# A Minibinder for Translation Initiation Factor 5A

Let's begin with the surface our binder covers: a patch of strands and loops, where an exposed phenylalanine and other nonpolar side chains lie among polar and acidic ones. It belongs to translation initiation factor 5A from Methanococcus aeolicus. Every structure and binding effect here is computed rather than measured.

The target: MPGTKPVELGSLKVGQYIVIDEVPCRIVDMTKSKPGKHGGAKIRLTAMGLFENVKKEHVGPTSSRADVPLIDKRKGQVLSIMGDLVQIMDLETFDTLEIPMPEDVEEIDSGMEVEYFEAVGRYKITRVISK

The starting binder, 69 residues long: HMSPAEEAQEEEDKRIIKEHLQPALARLRKNGGSMGEESMVAEMEKNPKGREAAEKFERMVARRKAKAQ

The two are predicted to dock like this:
């Protein structure tokens, strides 16, 4: 899995990240149980998609494999607004990207500098740095 | 796949570009200027020391466009 690293499921905590069904997510709830005298401990977790507005659940043994997405935070210069997409230039690489307009950030317009992240080959703008 | 020497040259070029592009972007934001590649180049070229950076920037953007095709 490019852009991920394997960890033990039991090592994860609320607020950390996990890939569920190829969807990168942030863990929002987590419970640990031992289902019986002879069963090993298992984790039930709920996570929210980083890019999609979806809730994911996962149940598995504490010793099972989980994939954690590597998060790369970047800065970009807004070049133009293209309908539902924001065209930016990355300030370190000078690559141009077209990223979905975020719903939970103040209105973004040309001339602004933004923070965005990359995870598993996908991008999301998270805030305006300067207007 | 770039060689180590080509990677080093690219990183030096990026450093030079950033040194001149950041002040140019600040001037464009302050004056309400367009944020297109041509405007960025023209703004960097207003400073004689920024002409080399502008040439490097144009070449780097052209490489990015060709790679994306």
């Amino acid at each position: 899995m490019p852009g991920t690293k394997p960890v033990e499921l039991g090592s994860l905590k609320v607020g950390q990240y996990i890939v569920i069904d190829e969807v990168p997510c942030r863990i929002v709830d987590m419970t640990k149980s031992k289902p019986g005298k002879h069963g090993g401990a298992k984790i039930r977790l709920t996570a929210m998609g980083l890019f999609e507005n979806v809730k994911k659940e996962h149940v598995g043994p504490t010793s099972s494999r989980a994939d954690v997405p590597l998060i790369d935070k970047r800065k970009g210069q807004v070049l133009s607004i293209m309908g539902d997409l924001v065209q930016i230039m990355d300030l370190e690489t000078f690559d141009t990207l077209e990223i979905p307009m975020p719903e939970d950030v103040e209105e973004i317009d040309s001339g602004m500098e933004v923070e965005y992240f990359e995870a598993v080959g996908r991008y999301k703008i998270t805030r305006v740095i300067s207007k | 796949h770039m060689s180590p020497a080509e990677e080093a040259q690219e990183e030096e070029d990026k450093r030079i570009i950033k040194e001149h592009l950041q002040p140019a972007l600040a001037r464009l934001r302050k004056n309400g200027g367009s944020m297109g590649e041509e405007s960025m180049v023209a703004e960097m070229e207003k400073n004689p020391k920024g002409r080399e950076a502008a040439e490097k920037f144009e070449r780097m953007v052209a490489r990015r466009k060709a790679k994306a095709q």

The binder's K14, I17, K18 and L21, in helix 1, and M60, in helix 3, gather around target F94. Binder M40 and F57 rest against target M89, while binder K18, R29 and R64 form salt bridges with target E92, E113 and D95, respectively. We compare each variant with the parent, meaning the best design so far. All substitutions are in the binder.

## 1. A26→R

With A26→R, in helix 1, computed binding stays about level. Neither side chain holds a lasting contact with the target, and binder E11 now lies near the similarly charged target E92. We keep the starting design.

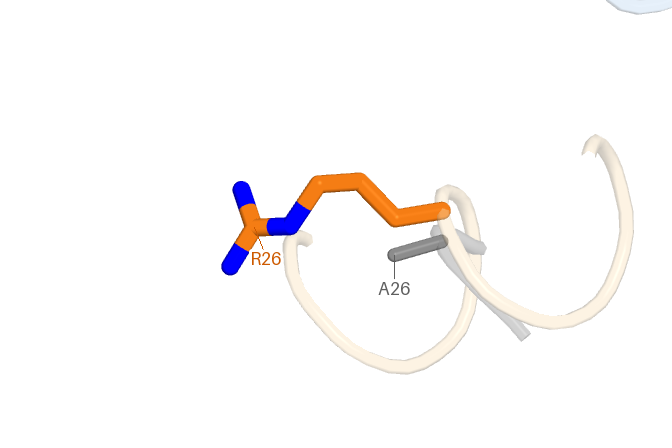
A26→R, with the old side chain gray and the new one orange; target residues, blue in other close-ups, are too distant to appear. The close-ups each come from a single predicted structure, whose polar contacts are dashed; the discussion ignores those that don't recur across predictions.

## 2. K14→N

K14→N is predicted to bind more weakly. The lysine lays its long hydrocarbon stem against target F94, which the shorter asparagine may be unable to do. The variant cannot be placed reliably on the target, and K14 stays.

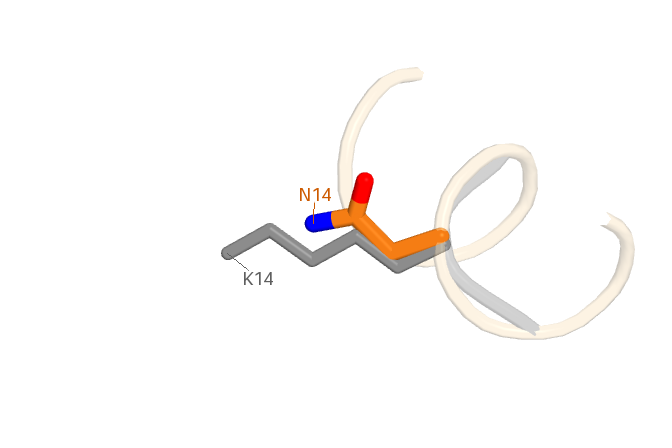
K14→N, with the parent overlaid on the new pose and no target residue near enough to draw.

## 3. K18→R/A26→R

Computed binding goes up slightly with K18→R/A26→R. Like the lysine, R18 touches target F94, but it exchanges the salt bridge to target E92 for packing and a hydrogen bond to that residue's backbone. Binder M35 also reaches target Q77, and binder R64 bonds to the backbone of F94.

R26 still has no stable partner and made little difference alone, so R18 is the likelier contributor. Both carry forward.

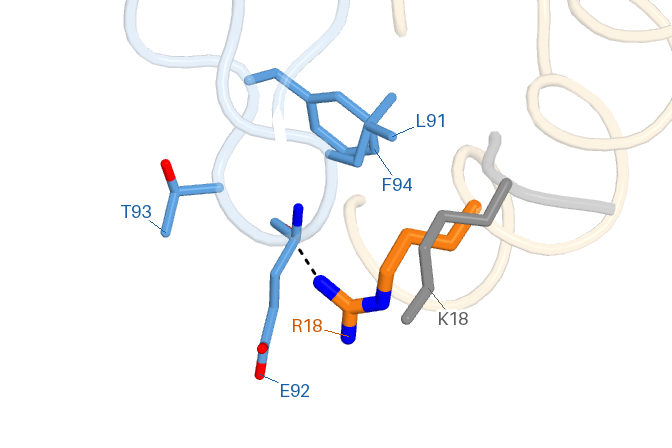
K18→R beside target L91, E92, T93 and F94.

## 4. Q22→T/V61→Q

Q22→T/V61→Q is expected to help. In helix 1, Q22 grazed target L91, whereas threonine makes no persistent contact. In helix 3 we see the reverse: Q61 brushes target F94 and T96, where valine had no regular partner. Such faint contacts hardly explain the gain or tell us which substitution supplies it. This becomes the parent.

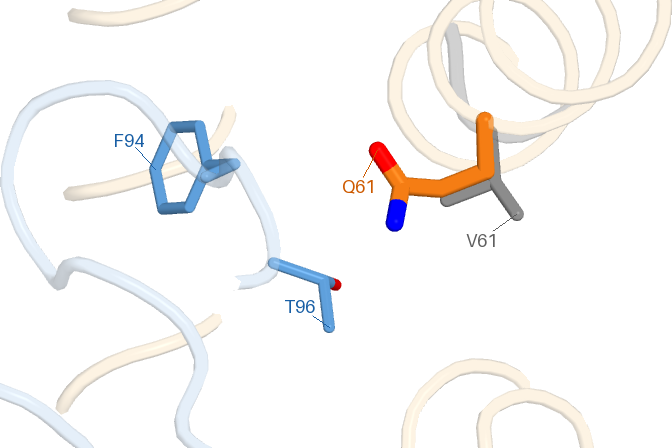
V61→Q beside target F94 and T96.

## 5. K14→G/I17→W

For K14→G/I17→W, the predicted effect is strongly negative. In the parent, K14 lies against target T93 and F94, and I17 against F94. Glycine removes a side chain and may loosen helix 1, while tryptophan may crowd the target's ring. Without a trustworthy pose, both explanations remain inferences. We keep neither substitution.

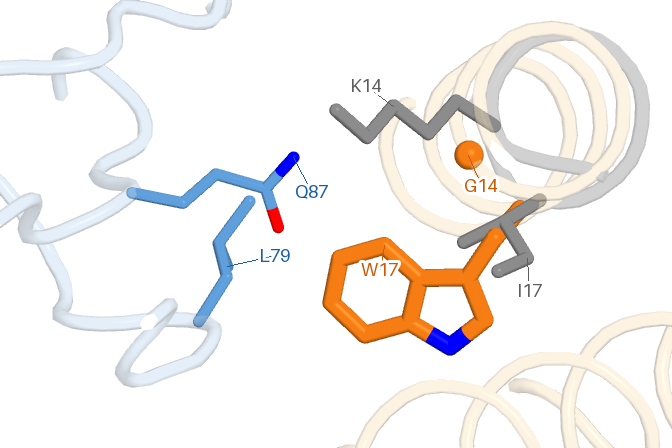
K14→G/I17→W near target L79 and Q87, with the parent overlaid on the new pose.

## 6. L25→Y/M35→L

L25→Y/M35→L is predicted to bind far more weakly. L25 in helix 1 normally meets target Q77, and M35, in a loop, spans target Q77, L79 and G111. Tyrosine may be too bulky, or branched leucine less adaptable than methionine, but the variant's placement is uncertain. The parent stands.

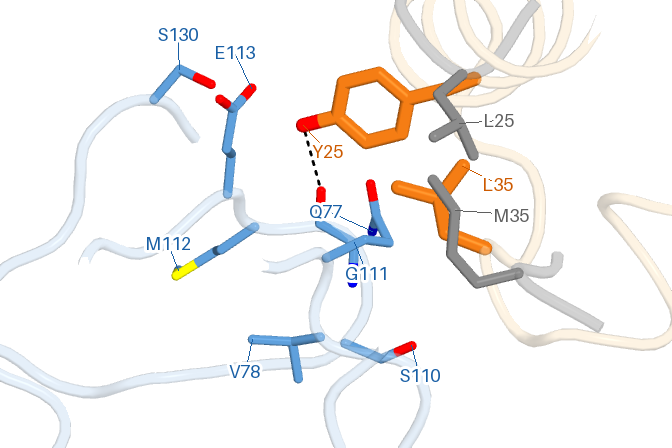
L25→Y/M35→L with target residues including Q77, V78, G111 and E113.

## 7. R18→D/F57→V

With R18→D/F57→V, computed binding goes down sharply. In the current parent, R18 forms a salt bridge as well as a backbone hydrogen bond with target E92, and F57 covers target M89 and F94. No dependable pose emerges, but aspartate could repel E92, and valine could leave a hydrophobic gap. Both are set aside.

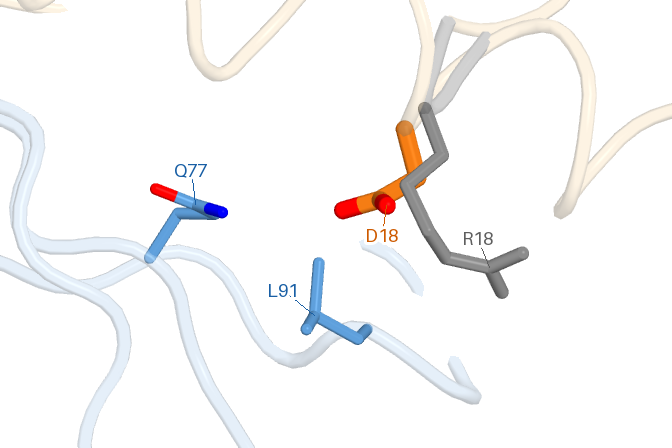
R18→D near target Q77 and L91, with the parent overlaid on the new pose.

## 8. R29→A

R29→A, in helix 1, is expected to hurt. Alanine still touches target G111 but gives up the hydrogen bond to target Q77 and the salt bridge to target E113. Binder R18 also loses some contact with target E92. Binder T22 picks up hydrogen bonds to Q77, apparently too little compensation, and the parent is unchanged.

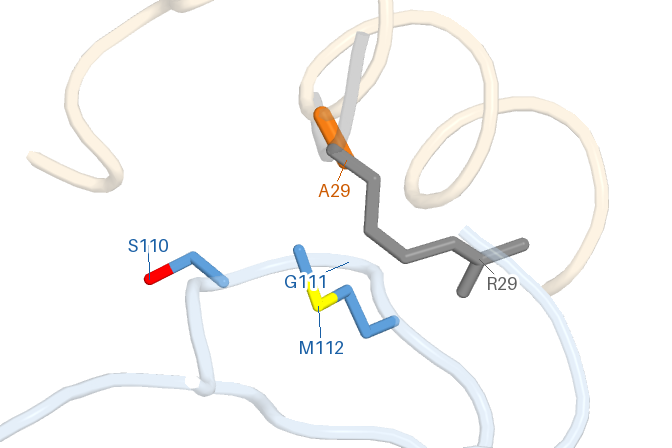
R29→A near target S110, G111 and M112, with the parent overlaid on the new pose.

## 9. R18→K/Q61→N

R18→K/Q61→N is predicted to be very harmful. Both look conservative, yet lysine has fewer hydrogen-bond donors to offer target E92, and asparagine may fall short of target F94 and T96. Remember, though, that the starting design accommodated K18, and Q61 makes only light contact. The contacts leave a loss this large unexplained, and the new pose is unreliable. We retain the parent.

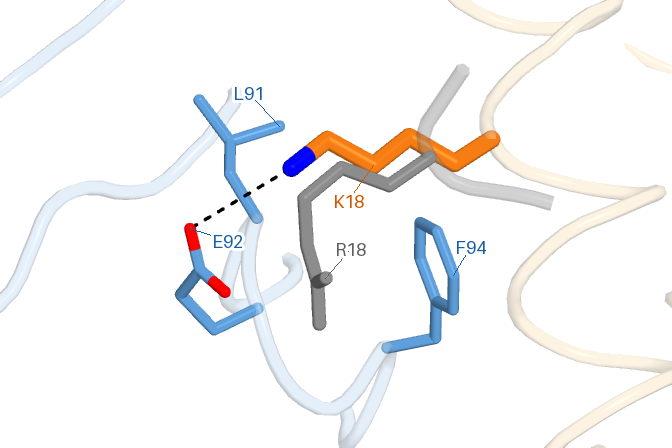
R18→K beside target L91, E92 and F94.

## 10. M35→T/Q61→I

Computed binding goes down steeply for M35→T/Q61→I. Threonine probably cannot match methionine's reach across target Q77, L79 and G111, and isoleucine removes a polar group near target F94 and T96. Both variants that replace M35 lack a convincing pose, but each carries a second substitution, so we cannot blame that position alone. Neither change is kept.

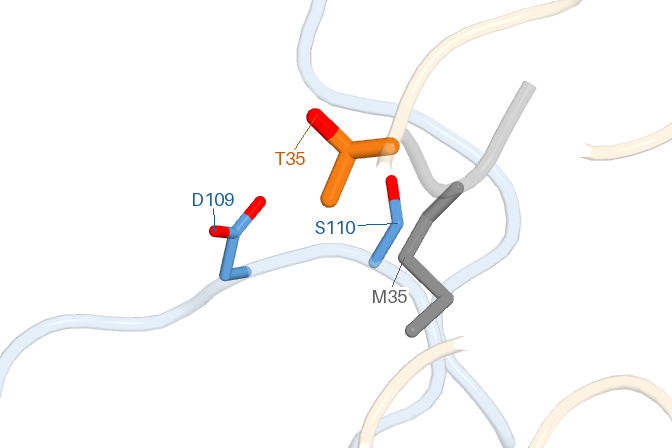
M35→T near target D109 and S110, with the parent overlaid on the new pose.

## 11. M40→F/R64→Y

M40→F/R64→Y is expected to hurt badly. In helix 2, a rigid ring replaces the flexible methionine that meets target M89. In helix 3, we lose the arginine that bonds to the backbone of target T93 and F94 and pairs with D95. Poor fit or lost charge could be responsible, though the new geometry is unresolved. The parent remains.

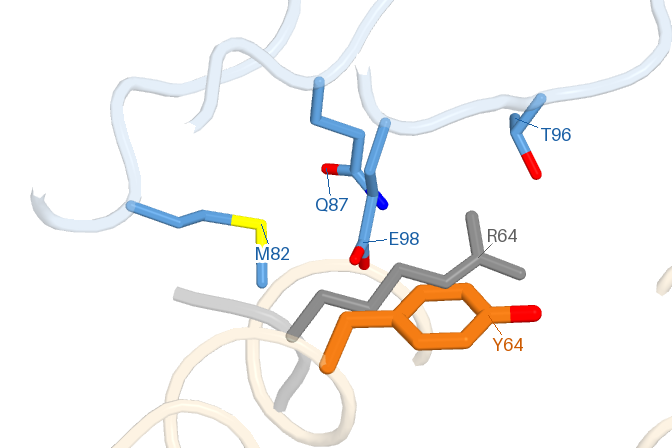
R64→Y near target M82, Q87, T96 and E98, with the parent overlaid on the new pose.

## 12. R29→Q

The predicted effect of R29→Q is negative. Glutamine finds hydrogen bonds to the backbone of target G111 and K131, but loses arginine's links to target Q77 and E113. In this parent, a neutral side chain seems a poor exchange for those interactions, so the substitution is dropped.

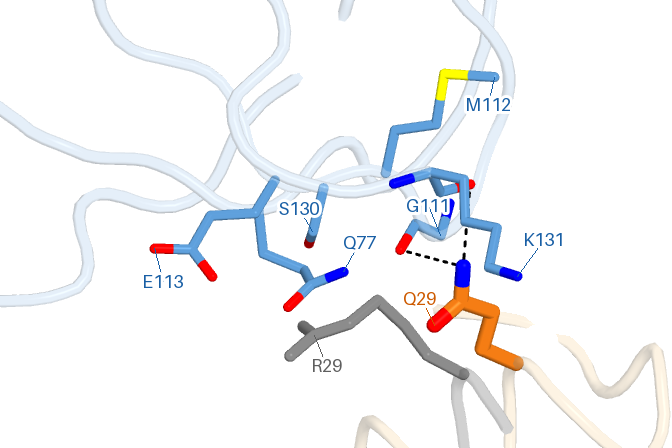
R29→Q with target residues including Q77, G111, E113 and K131.

## 13. K14→Y

K14→Y is predicted to be harmful. You might expect tyrosine to stack against target F94, but no credible pose supports that. Along with the asparagine result, this suggests that lysine's flexible stem suits target T93 and F94, with its charge perhaps welcome near E92. We keep K14.

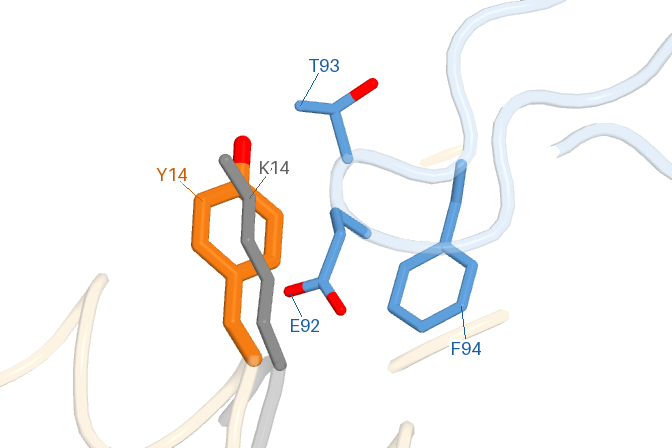
K14→Y beside target E92, T93 and F94.

## 14. M60→I

M60→I is predicted to bind slightly more tightly. Curiously, isoleucine does not sustain methionine's contact with target F94, and binder R64 loses its salt bridge to target D95 and its hydrogen bond to the backbone of T93. The contacts do not account for this small gain, but I60 joins the parent.

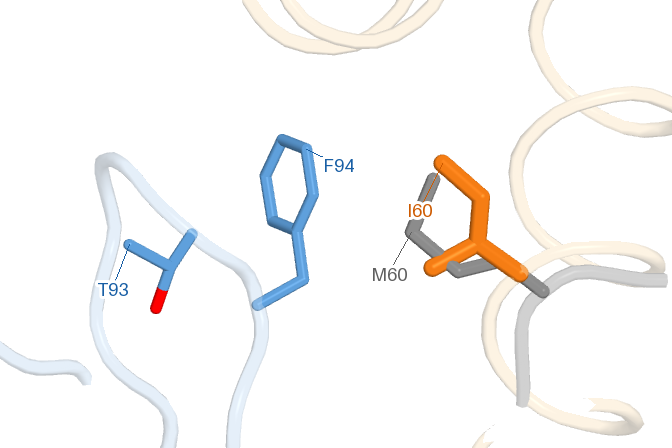
M60→I beside target T93 and F94.

## 15. R18→Q

With R18→Q, computed binding goes down a long way. Arginine lies against target E92 and F94, holding E92 by both backbone and side chain. Glutamine can donate hydrogen bonds but cannot form the salt bridge. Although its pose is uncertain, this single substitution suggests that positive charge matters here. R18 stays.

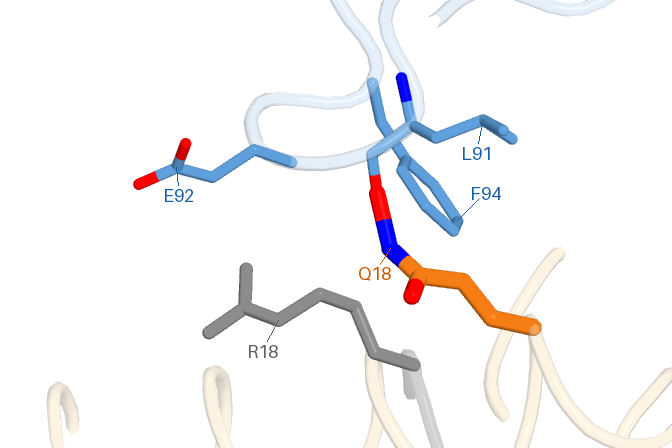
R18→Q beside target L91, E92 and F94.

## 16. R29→A/R64→K

R29→A/R64→K is predicted to bind far more tightly. The binder shifts, and A29 settles against target S110, giving up arginine's contacts with target Q77, G111, E113 and K131. Where the parent's R64 merely leaned on target D95, K64 forms a salt bridge with it and bonds to the backbone of T93 and F94. Binder K14 and R18 gain hydrogen bonds to the backbone of target E92 and L91, respectively, while binder M35 leaves Q77 and G111.

Recall that R29→A alone lowered computed binding in an earlier parent. Perhaps alanine permits a shift that pays off alongside K64 and I60, but no variant isolates K64. We keep both substitutions.

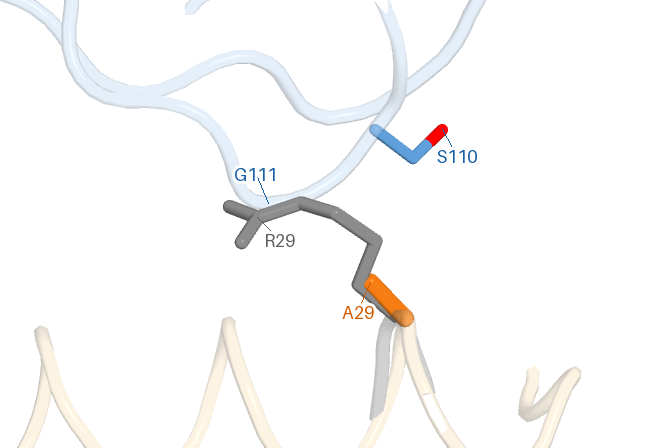
R29→A near target S110 and G111, with the parent overlaid on the new pose.

## What this target wants

Variant 16 is the best overall, predicted to bind far more tightly than the start, with a confidently modelled interface. It carries K18→R/Q22→T/A26→R/R29→A/M60→I/V61→Q/R64→K.

Its sequence: HMSPAEEAQEEEDKRIIREHLTPALRRLAKNGGSMGEESMVAEMEKNPKGREAAEKFERIQARKKAKAQ

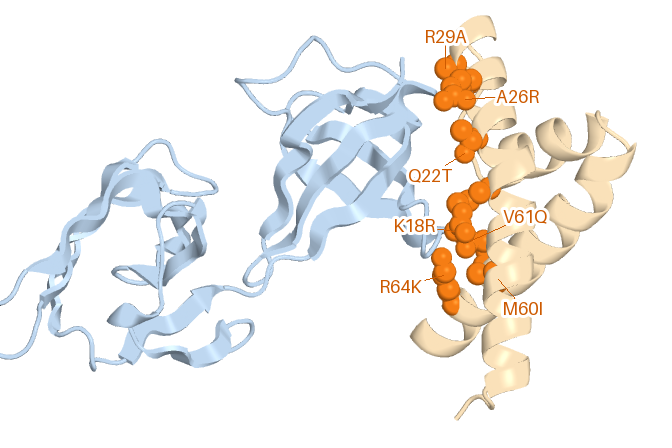
The final complex, with the target pale blue, the binder pale orange and side chains that differ from the start as orange spheres.

The predictions favor a nonpolar cradle for target F94, built from binder I17, L21, F57 and I60 and the stems of K14 and R18. Beside it, binder L25, M35 and M40 cover target L79, with M40 and F57 on target M89.

Around that core, they favor long, positive side chains facing acids: binder R18 at target E92, K64 at target D95 and, in the final pose, R26 at target E113. Polar T22 and Q61 add hydrogen bonds to target Q77 and the F94 backbone, respectively. Binder position 29 depends on context, with arginine preferred in the earlier pose and alanine fitting the shifted one.

Finally, the predictions argue against replacing K14 or removing the charge at position 18. With less certainty, because those substitutions came in pairs, they also disfavor aromatic rings at binder positions 17, 25, 40 and 64, and shorter side chains at 35, 57 and 61.